# Fitting a nanobody to the helices and strands of an EthD domain

This site on a bacterial EthD domain-containing protein poses a mixed chemical problem. A binder has to satisfy the backbone groups of an exposed strand, cover hydrophobic side chains on the neighbouring helices, and accommodate the charges scattered among them.

Target sequence: MTEVKGFKHVGLLTKKKDQSFDDFVEHWKEIHTAITLKLPGLRAYVLNPIDRRVYPDSPIDGFSELWFDSLEDAVAAFDSPIGKAAFIDVPNFVDTVAVTYVTEIKKL

Starting nanobody: EVQLVESGGGVVQPGGSLRLSCAASGFSLFMNNNYWYRQAAGIERELIAAIARGGRTSYVDSVKGRFTISRDNSENTMYLQMNSLRAEDTGLYYCARSNIWTRDEPDPEDILSWGQGTLVTVSS

A model of the two together, with the target as the first chain:
Amino acid sequence: MTEVKGFKHVGLLTKKKDQSFDDFVEHWKEIHTAITLKLPGLRAYVLNPIDRRVYPDSPIDGFSELWFDSLEDAVAAFDSPIGKAAFIDVPNFVDTVAVTYVTEIKKL
Amino acid sequence: EVQLVESGGGVVQPGGSLRLSCAASGFSLFMNNNYWYRQAAGIERELIAAIARGGRTSYVDSVKGRFTISRDNSENTMYLQMNSLRAEDTGLYYCARSNIWTRDEPDPEDILSWGQGTLVTVSS
Repeated sequence: MTEVKGFKHVGLLTKKKDQSFDDFVEHWKEIHTAITLKLPGLRAYVLNPIDRRVYPDSPIDGFSELWFDSLEDAVAAFDSPIGKAAFIDVPNFVDTVAVTYVTEIKKL
Repeated sequence: EVQLVESGGGVVQPGGSLRLSCAASGFSLFMNNNYWYRQAAGIERELIAAIARGGRTSYVDSVKGRFTISRDNSENTMYLQMNSLRAEDTGLYYCARSNIWTRDEPDPEDILSWGQGTLVTVSS
């Protein structure tokens, strides 16, 4: 069994009600990412905008995945000036974000 | 065990000041969105101030300029500084937290923890 290393911050996002999905993704991809990529201790960052072709009424618009080596590293990253700047940007493209932490178990 | 414990309530004259504290245990307060609510007798609990995980603060109009929400990460404690108190500020004050940030007032069902409240009485 391959042991999973690292710790993953997951944010479940909905876009602002009067913002188009394309504008939501553009802000996230270009503006928010420019801040988030500077987080101390960040190992990987993946954006997952949803695909509404099968489930057009999905309750979320996307989710973020941010890998760290530990919970302590994730906490320190989000308490940093960069982490605070990232949270200040959230209201510019997000209506709600629910945060949780996971341990990734990779099977392939 | 997750707990929020309010303190600092009391009796004060109109125009006076009080500072409420909300001490958190069992979790990191600064990793949450944190709120102060108040409840006057016979009225629904109302949101009055919020401090988001990133530090952004917000207030309802009736307390703007008079109340200041703040947070001390090293003591895992949130505060509400209340100045220029009025009779209508009388009520039970609760702190609350959520891992869900929303643009507007949080859905009550998304509140993960509530304190038990501290009473503030503003009277002559």

All structures and outcomes are computed rather than measured, with each effect drawn from a comparison of predicted interfaces. Each variant is built on the incumbent, the best design so far. Numbering is sequential along each chain, and residues belong to the nanobody unless assigned to the target.

## 1. F30T and R103L

F30 in CDR1 rests on target V75 and D79. R103 in CDR3 lies against target K16, forms a salt bridge with target D95, and hydrogen-bonds to the target backbone at P91, V94 and D95. This variant's predicted affinity sinks far below the incumbent's. No reliable pose emerges, and the two mutations' effects cannot be separated.

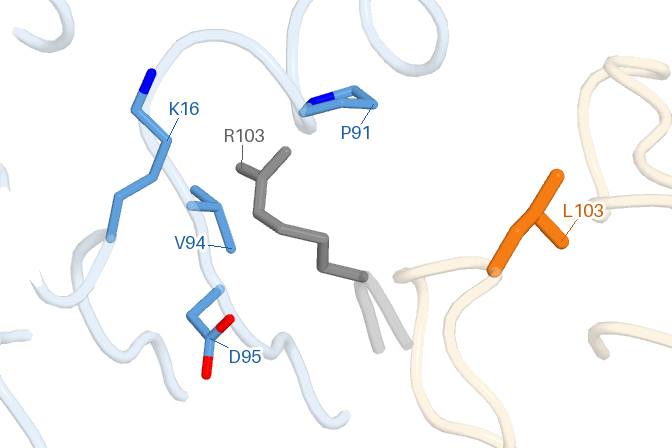
R103L overlaid on the earlier pose, with the old side chain gray, the new one orange, and target K16, P91, V94 and D95 blue. In every panel, a dashed line is a polar contact in that particular model; the description keeps to bonds found in a majority of the models.

## 2. N99D

N99 in CDR3 pairs backbone to backbone with target V99, and its side chain also bonds to that backbone. From what the model says, N99D likely diminishes binding greatly. The nanobody has no settled placement, plausibly because aspartate cannot donate the amide's hydrogen bond and brings charge near a carbonyl.

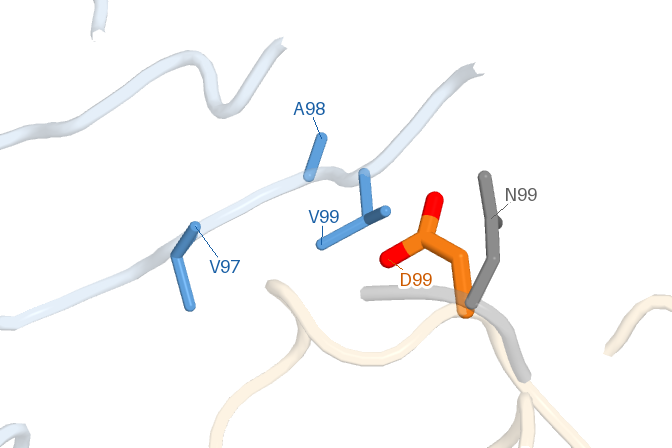
N99D overlaid on the earlier pose, beside target V97, A98 and V99.

## 3. T102S and R103G

In CDR3, T102 leans on target T96, while R103 reaches target K16, P91, V94 and D95. With both mutations introduced, binding is expected to weaken sharply. The pose is uncertain. Glycine removes the arginine side chain and may loosen the loop, though its effect is not isolated.

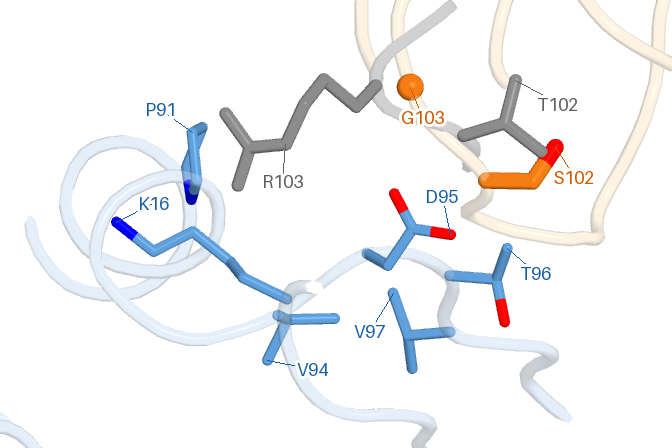
T102S and R103G overlaid on the earlier pose, near target K16, P91, D95 and T96.

## 4. R103D

This mutation reverses the charge of R103, the salt-bridge partner of target D95. The variant's computed affinity falls far below the incumbent's. No convincing complex forms. Aspartate is probably too short to reach the target backbone as arginine does, and may repel target D95.

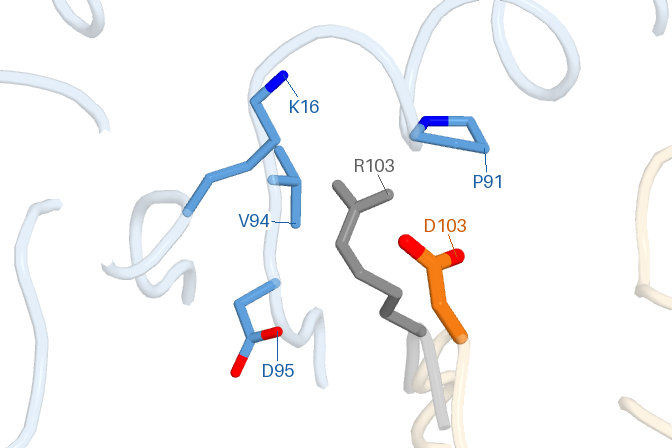
R103D overlaid on the earlier pose, among target K16, P91, V94 and D95.

## 5. R53L and T102V

R53 in CDR2 lies against target F78 and F87 and hydrogen-bonds to target Y101, while T102 contacts target T96. The model suggests that the pair diminishes binding, so the start remains the incumbent. Both mutations remove polar groups, but without a dependable pose the cause stays open.

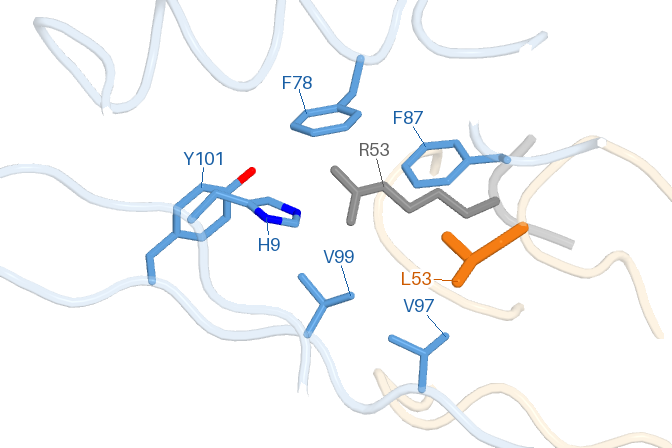
R53L with target H9, F78, F87 and Y101.

## 6. N33F

N33 in CDR1 makes no lasting contact with the target. If N33F is introduced, binding is predicted to improve, and this variant becomes the incumbent.

F33 settles against target F87 and V99. A52 and W101 also gain contact with target F87 as R53 loses it, and D104 comes near the like-charged target D95. The new ring probably completes a hydrophobic cluster bridging helix and strand.

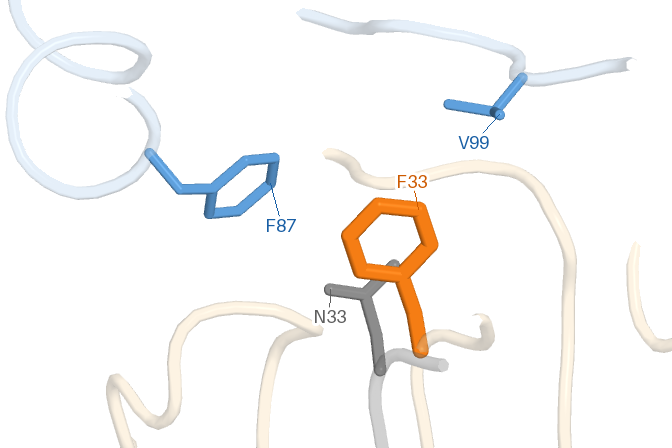
N33F with target F87 and V99.

## 7. G54I

G54 in CDR2 only grazes target K84. The G54I variant's modelled affinity drops far below the incumbent's. Its placement is unresolved, but a bulky, branched residue may crowd the helix or disfavor a backbone shape that glycine allows.

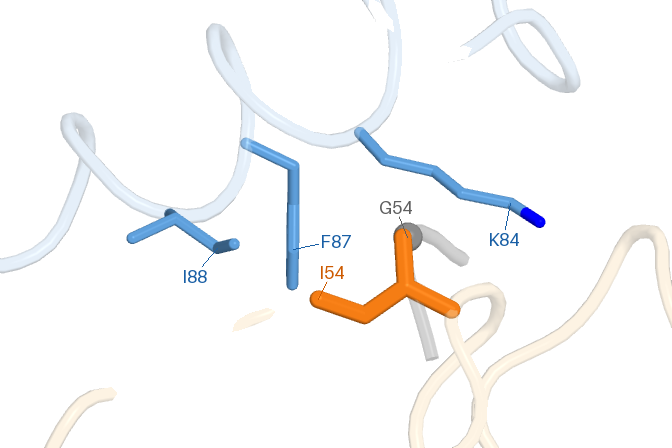
G54I with target K84, F87 and I88.

## 8. F30G

This mutation removes the ring that covers target V75 and D79. According to the model, F30G likely has little effect on binding, and the incumbent stays. G30 makes no persistent contact, and D104 no longer sits near target D95. The ring seems to contribute less than its contacts suggest.

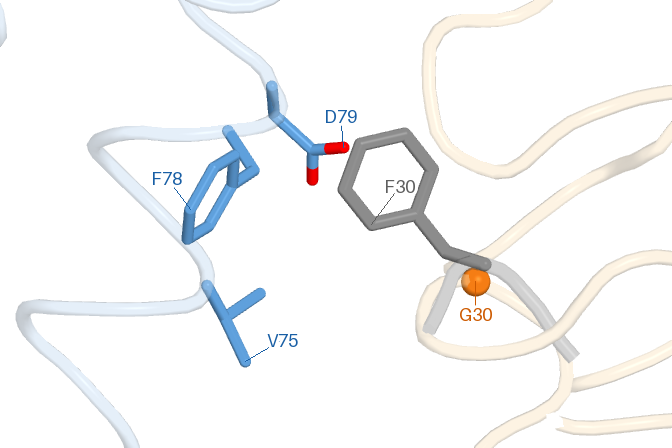
F30G with target V75, F78 and D79.

## 9. G54D and R103Y

G54 brushes target K16's distant counterpart on the helix, target K84, while R103 contacts target K16 and bonds to the target backbone at P91, V94 and D95. With both mutations, binding is expected to weaken greatly. No trustworthy pose results. Both positions have proved sensitive alone, so either could be responsible.

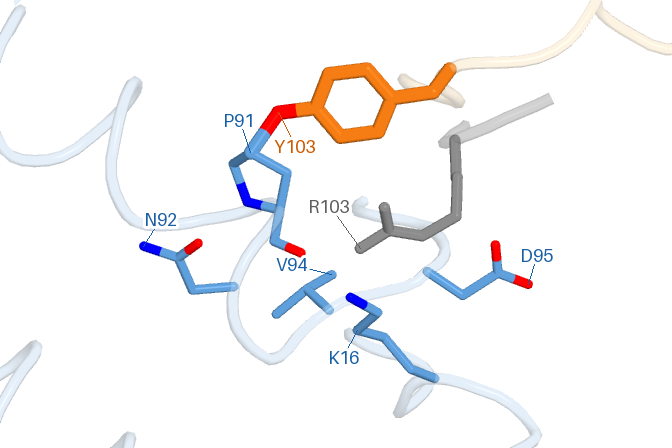
R103Y with target K16, P91, V94 and D95.

## 10. F33A and A52H

F33 and CDR2's A52 both touch target F87, and F33 also reaches target V99. This variant's predicted affinity lands far below the incumbent's. The pose is undetermined. Alanine may hollow out the hydrophobic cluster, histidine may crowd it, or both.

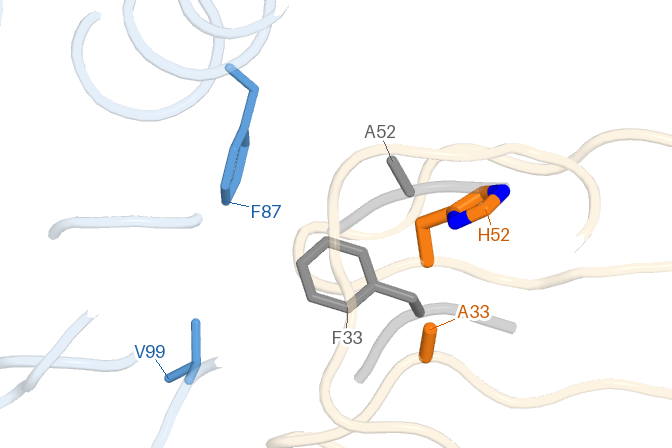
F33A and A52H with target F87 and V99.

## 11. R56L and T102S

R56 in CDR2 skims target I88 and P91, and T102 rests on target T96. From what the model says, the pair likely enhances binding greatly, and both mutations are carried forward.

L56 packs against target F87, while S102 only brushes target D95 and T96. Leucine plausibly suits this nonpolar helix face better than a flexible, charged arginine, although the serine may share the credit.

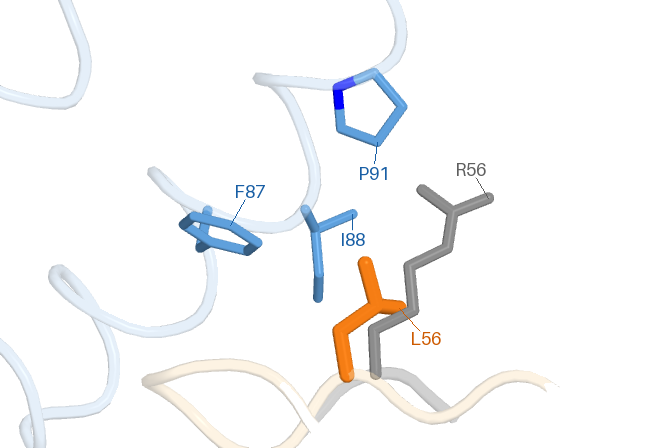
R56L with target F87, I88 and P91.

## 12. F30Q and G54S

F30 now covers target V75, F78 and D79, and G54 lightly touches target F78 and K84. If both mutations are introduced, binding is predicted to weaken. Q30 keeps only glancing contact with target V75 and D79, and S54 meets target F87. Since removing the ring was tolerated earlier, serine is the likelier culprit, though it is not tested alone.

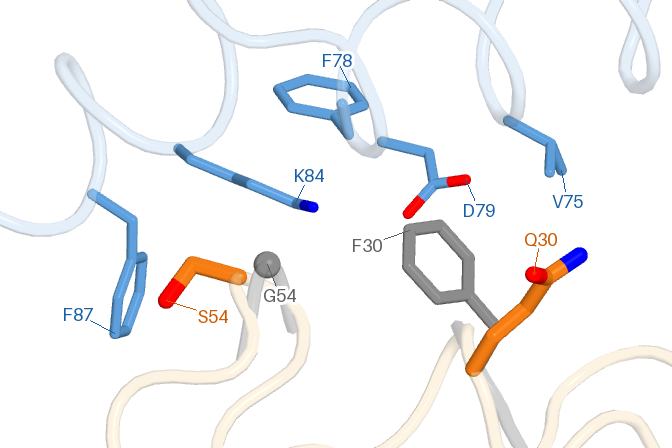
F30Q and G54S with target V75, F78, D79, K84 and F87.

## 13. W101Y and R103Q

W101 in CDR3 nestles among target F87, V90, P91, V94 and V97, while R103 spans target K16, P91, V94 and D95. The variant's computed affinity sinks far below the incumbent's.

Backbone pairing with target V97 and D95 survives, but Y101 packs only against target V90 and V97, and Q103 only against target P91. Pairing apparently needs support from large side chains at one or both positions.

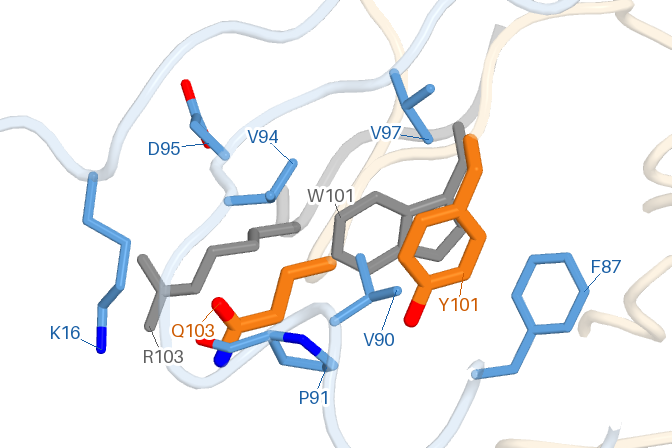
W101Y and R103Q with target F87, V90, P91, D95 and V97.

## 14. R53L

In the incumbent, R53 hydrogen-bonds to target H9 and lies against both it and target F78. The model indicates that R53L likely leaves binding unchanged, and arginine stays. L53 makes only faint contact with target H9, F87 and Y101, so the hydrogen bond appears dispensable. This casts suspicion on T102V in variant 5, although the background differs.

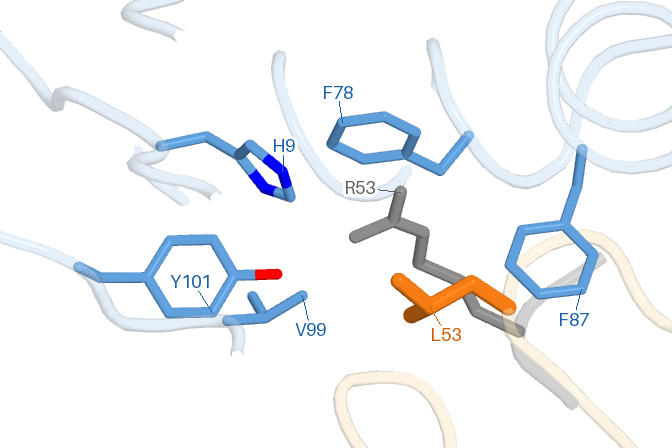
R53L with target H9, F78, F87 and Y101.

## 15. G54R and D104P

G54 sits just within reach of target F78 and K84, and D104 in CDR3 lies near the like-charged target D95. With these mutations, binding is expected to weaken severely. The model finds no reliable arrangement. Any relief of repulsion may be outweighed by arginine crowding the helix or proline distorting CDR3.

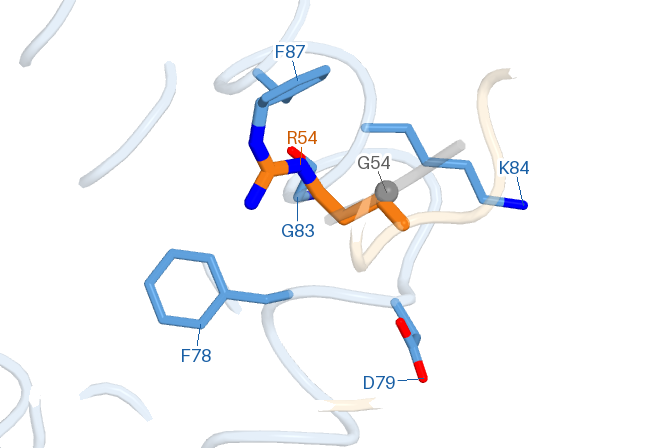
G54R with target F78, D79, K84 and F87.

## 16. F30R and F33I

F30 contacts target V75, F78 and D79, while F33 bridges target F87 and V99. This variant's modelled affinity falls below the incumbent's.

R30 retains contact with target V75 and forms a salt bridge with target D79. I33 has no steady partner, however, and R103 no longer packs against target P91. The salt bridge probably cannot repay the loss of the ring at 33.

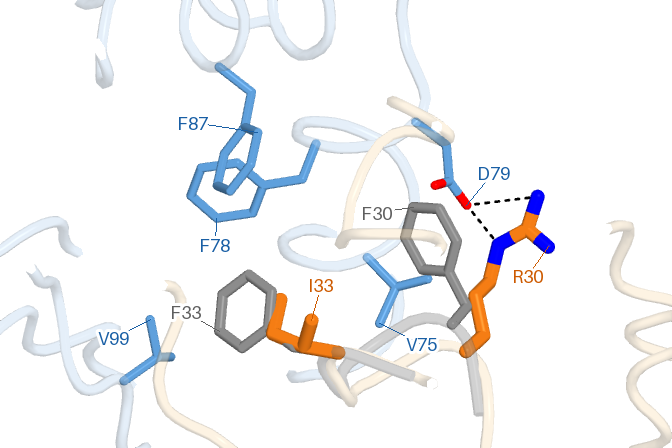
F30R and F33I with target V75, D79, F87 and V99.

## 17. M31A and G55N

M31 in CDR1 lies against target V75 and Y101, while G55 in CDR2 has no stable contact. If both mutations are introduced, binding is predicted to improve, and both are kept.

A31 grazes target L71 and V75, and N55 just reaches target D79. R53 regains target F87, while W101 loses target V94. These small shifts do not clearly explain the gain.

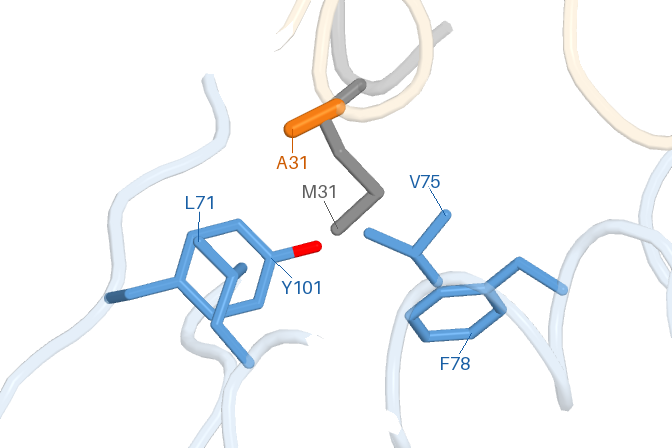
M31A with target L71, V75, F78 and Y101.

## What the target asks of a binder

Variant 17 is the best overall. It carries M31A, N33F, G55N, R56L and T102S, has a confidently modelled interface, and is predicted to bind far better than the start.

Final nanobody: EVQLVESGGGVVQPGGSLRLSCAASGFSLFANFNYWYRQAAGIERELIAAIARGNLTSYVDSVKGRFTISRDNSENTMYLQMNSLRAEDTGLYYCARSNIWSRDEPDPEDILSWGQGTLVTVSS

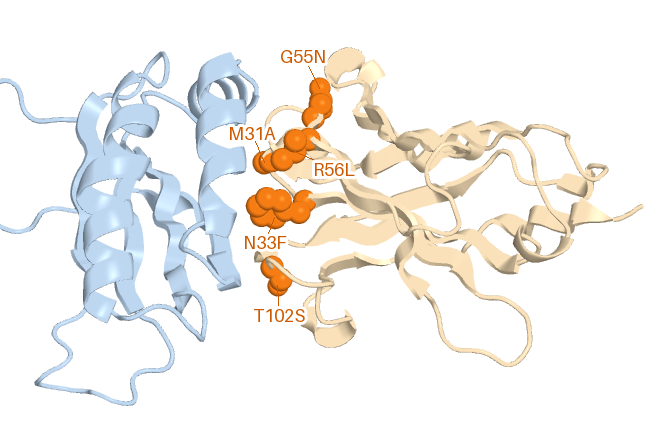
The final complex, with the target pale blue, the binder pale orange, and side chains that differ from the start as orange spheres.

The predictions favor a CDR3 that pairs with the target backbone at D95, V97 and V99, supported by an amide at 99, tryptophan at 101 and arginine at 103. Arginine's reach and hydrogen bonding may matter more than its salt bridge, which the final design lacks. Around target F87, they favor an aromatic ring at 33 and, on evidence from paired mutations, a small residue at 52 and leucine at 56, which ends up against target I88.

Position 54 is best left as glycine, whose backbone bonds to target F78 and D79 in the final model, where framework R71 also forms a salt bridge with target D79. Positions 30 and 53 appear more forgiving, and 31 does not need methionine. The predictions argue against acids at 99 or 103, a side chain at 54, and giving up the ring at 33.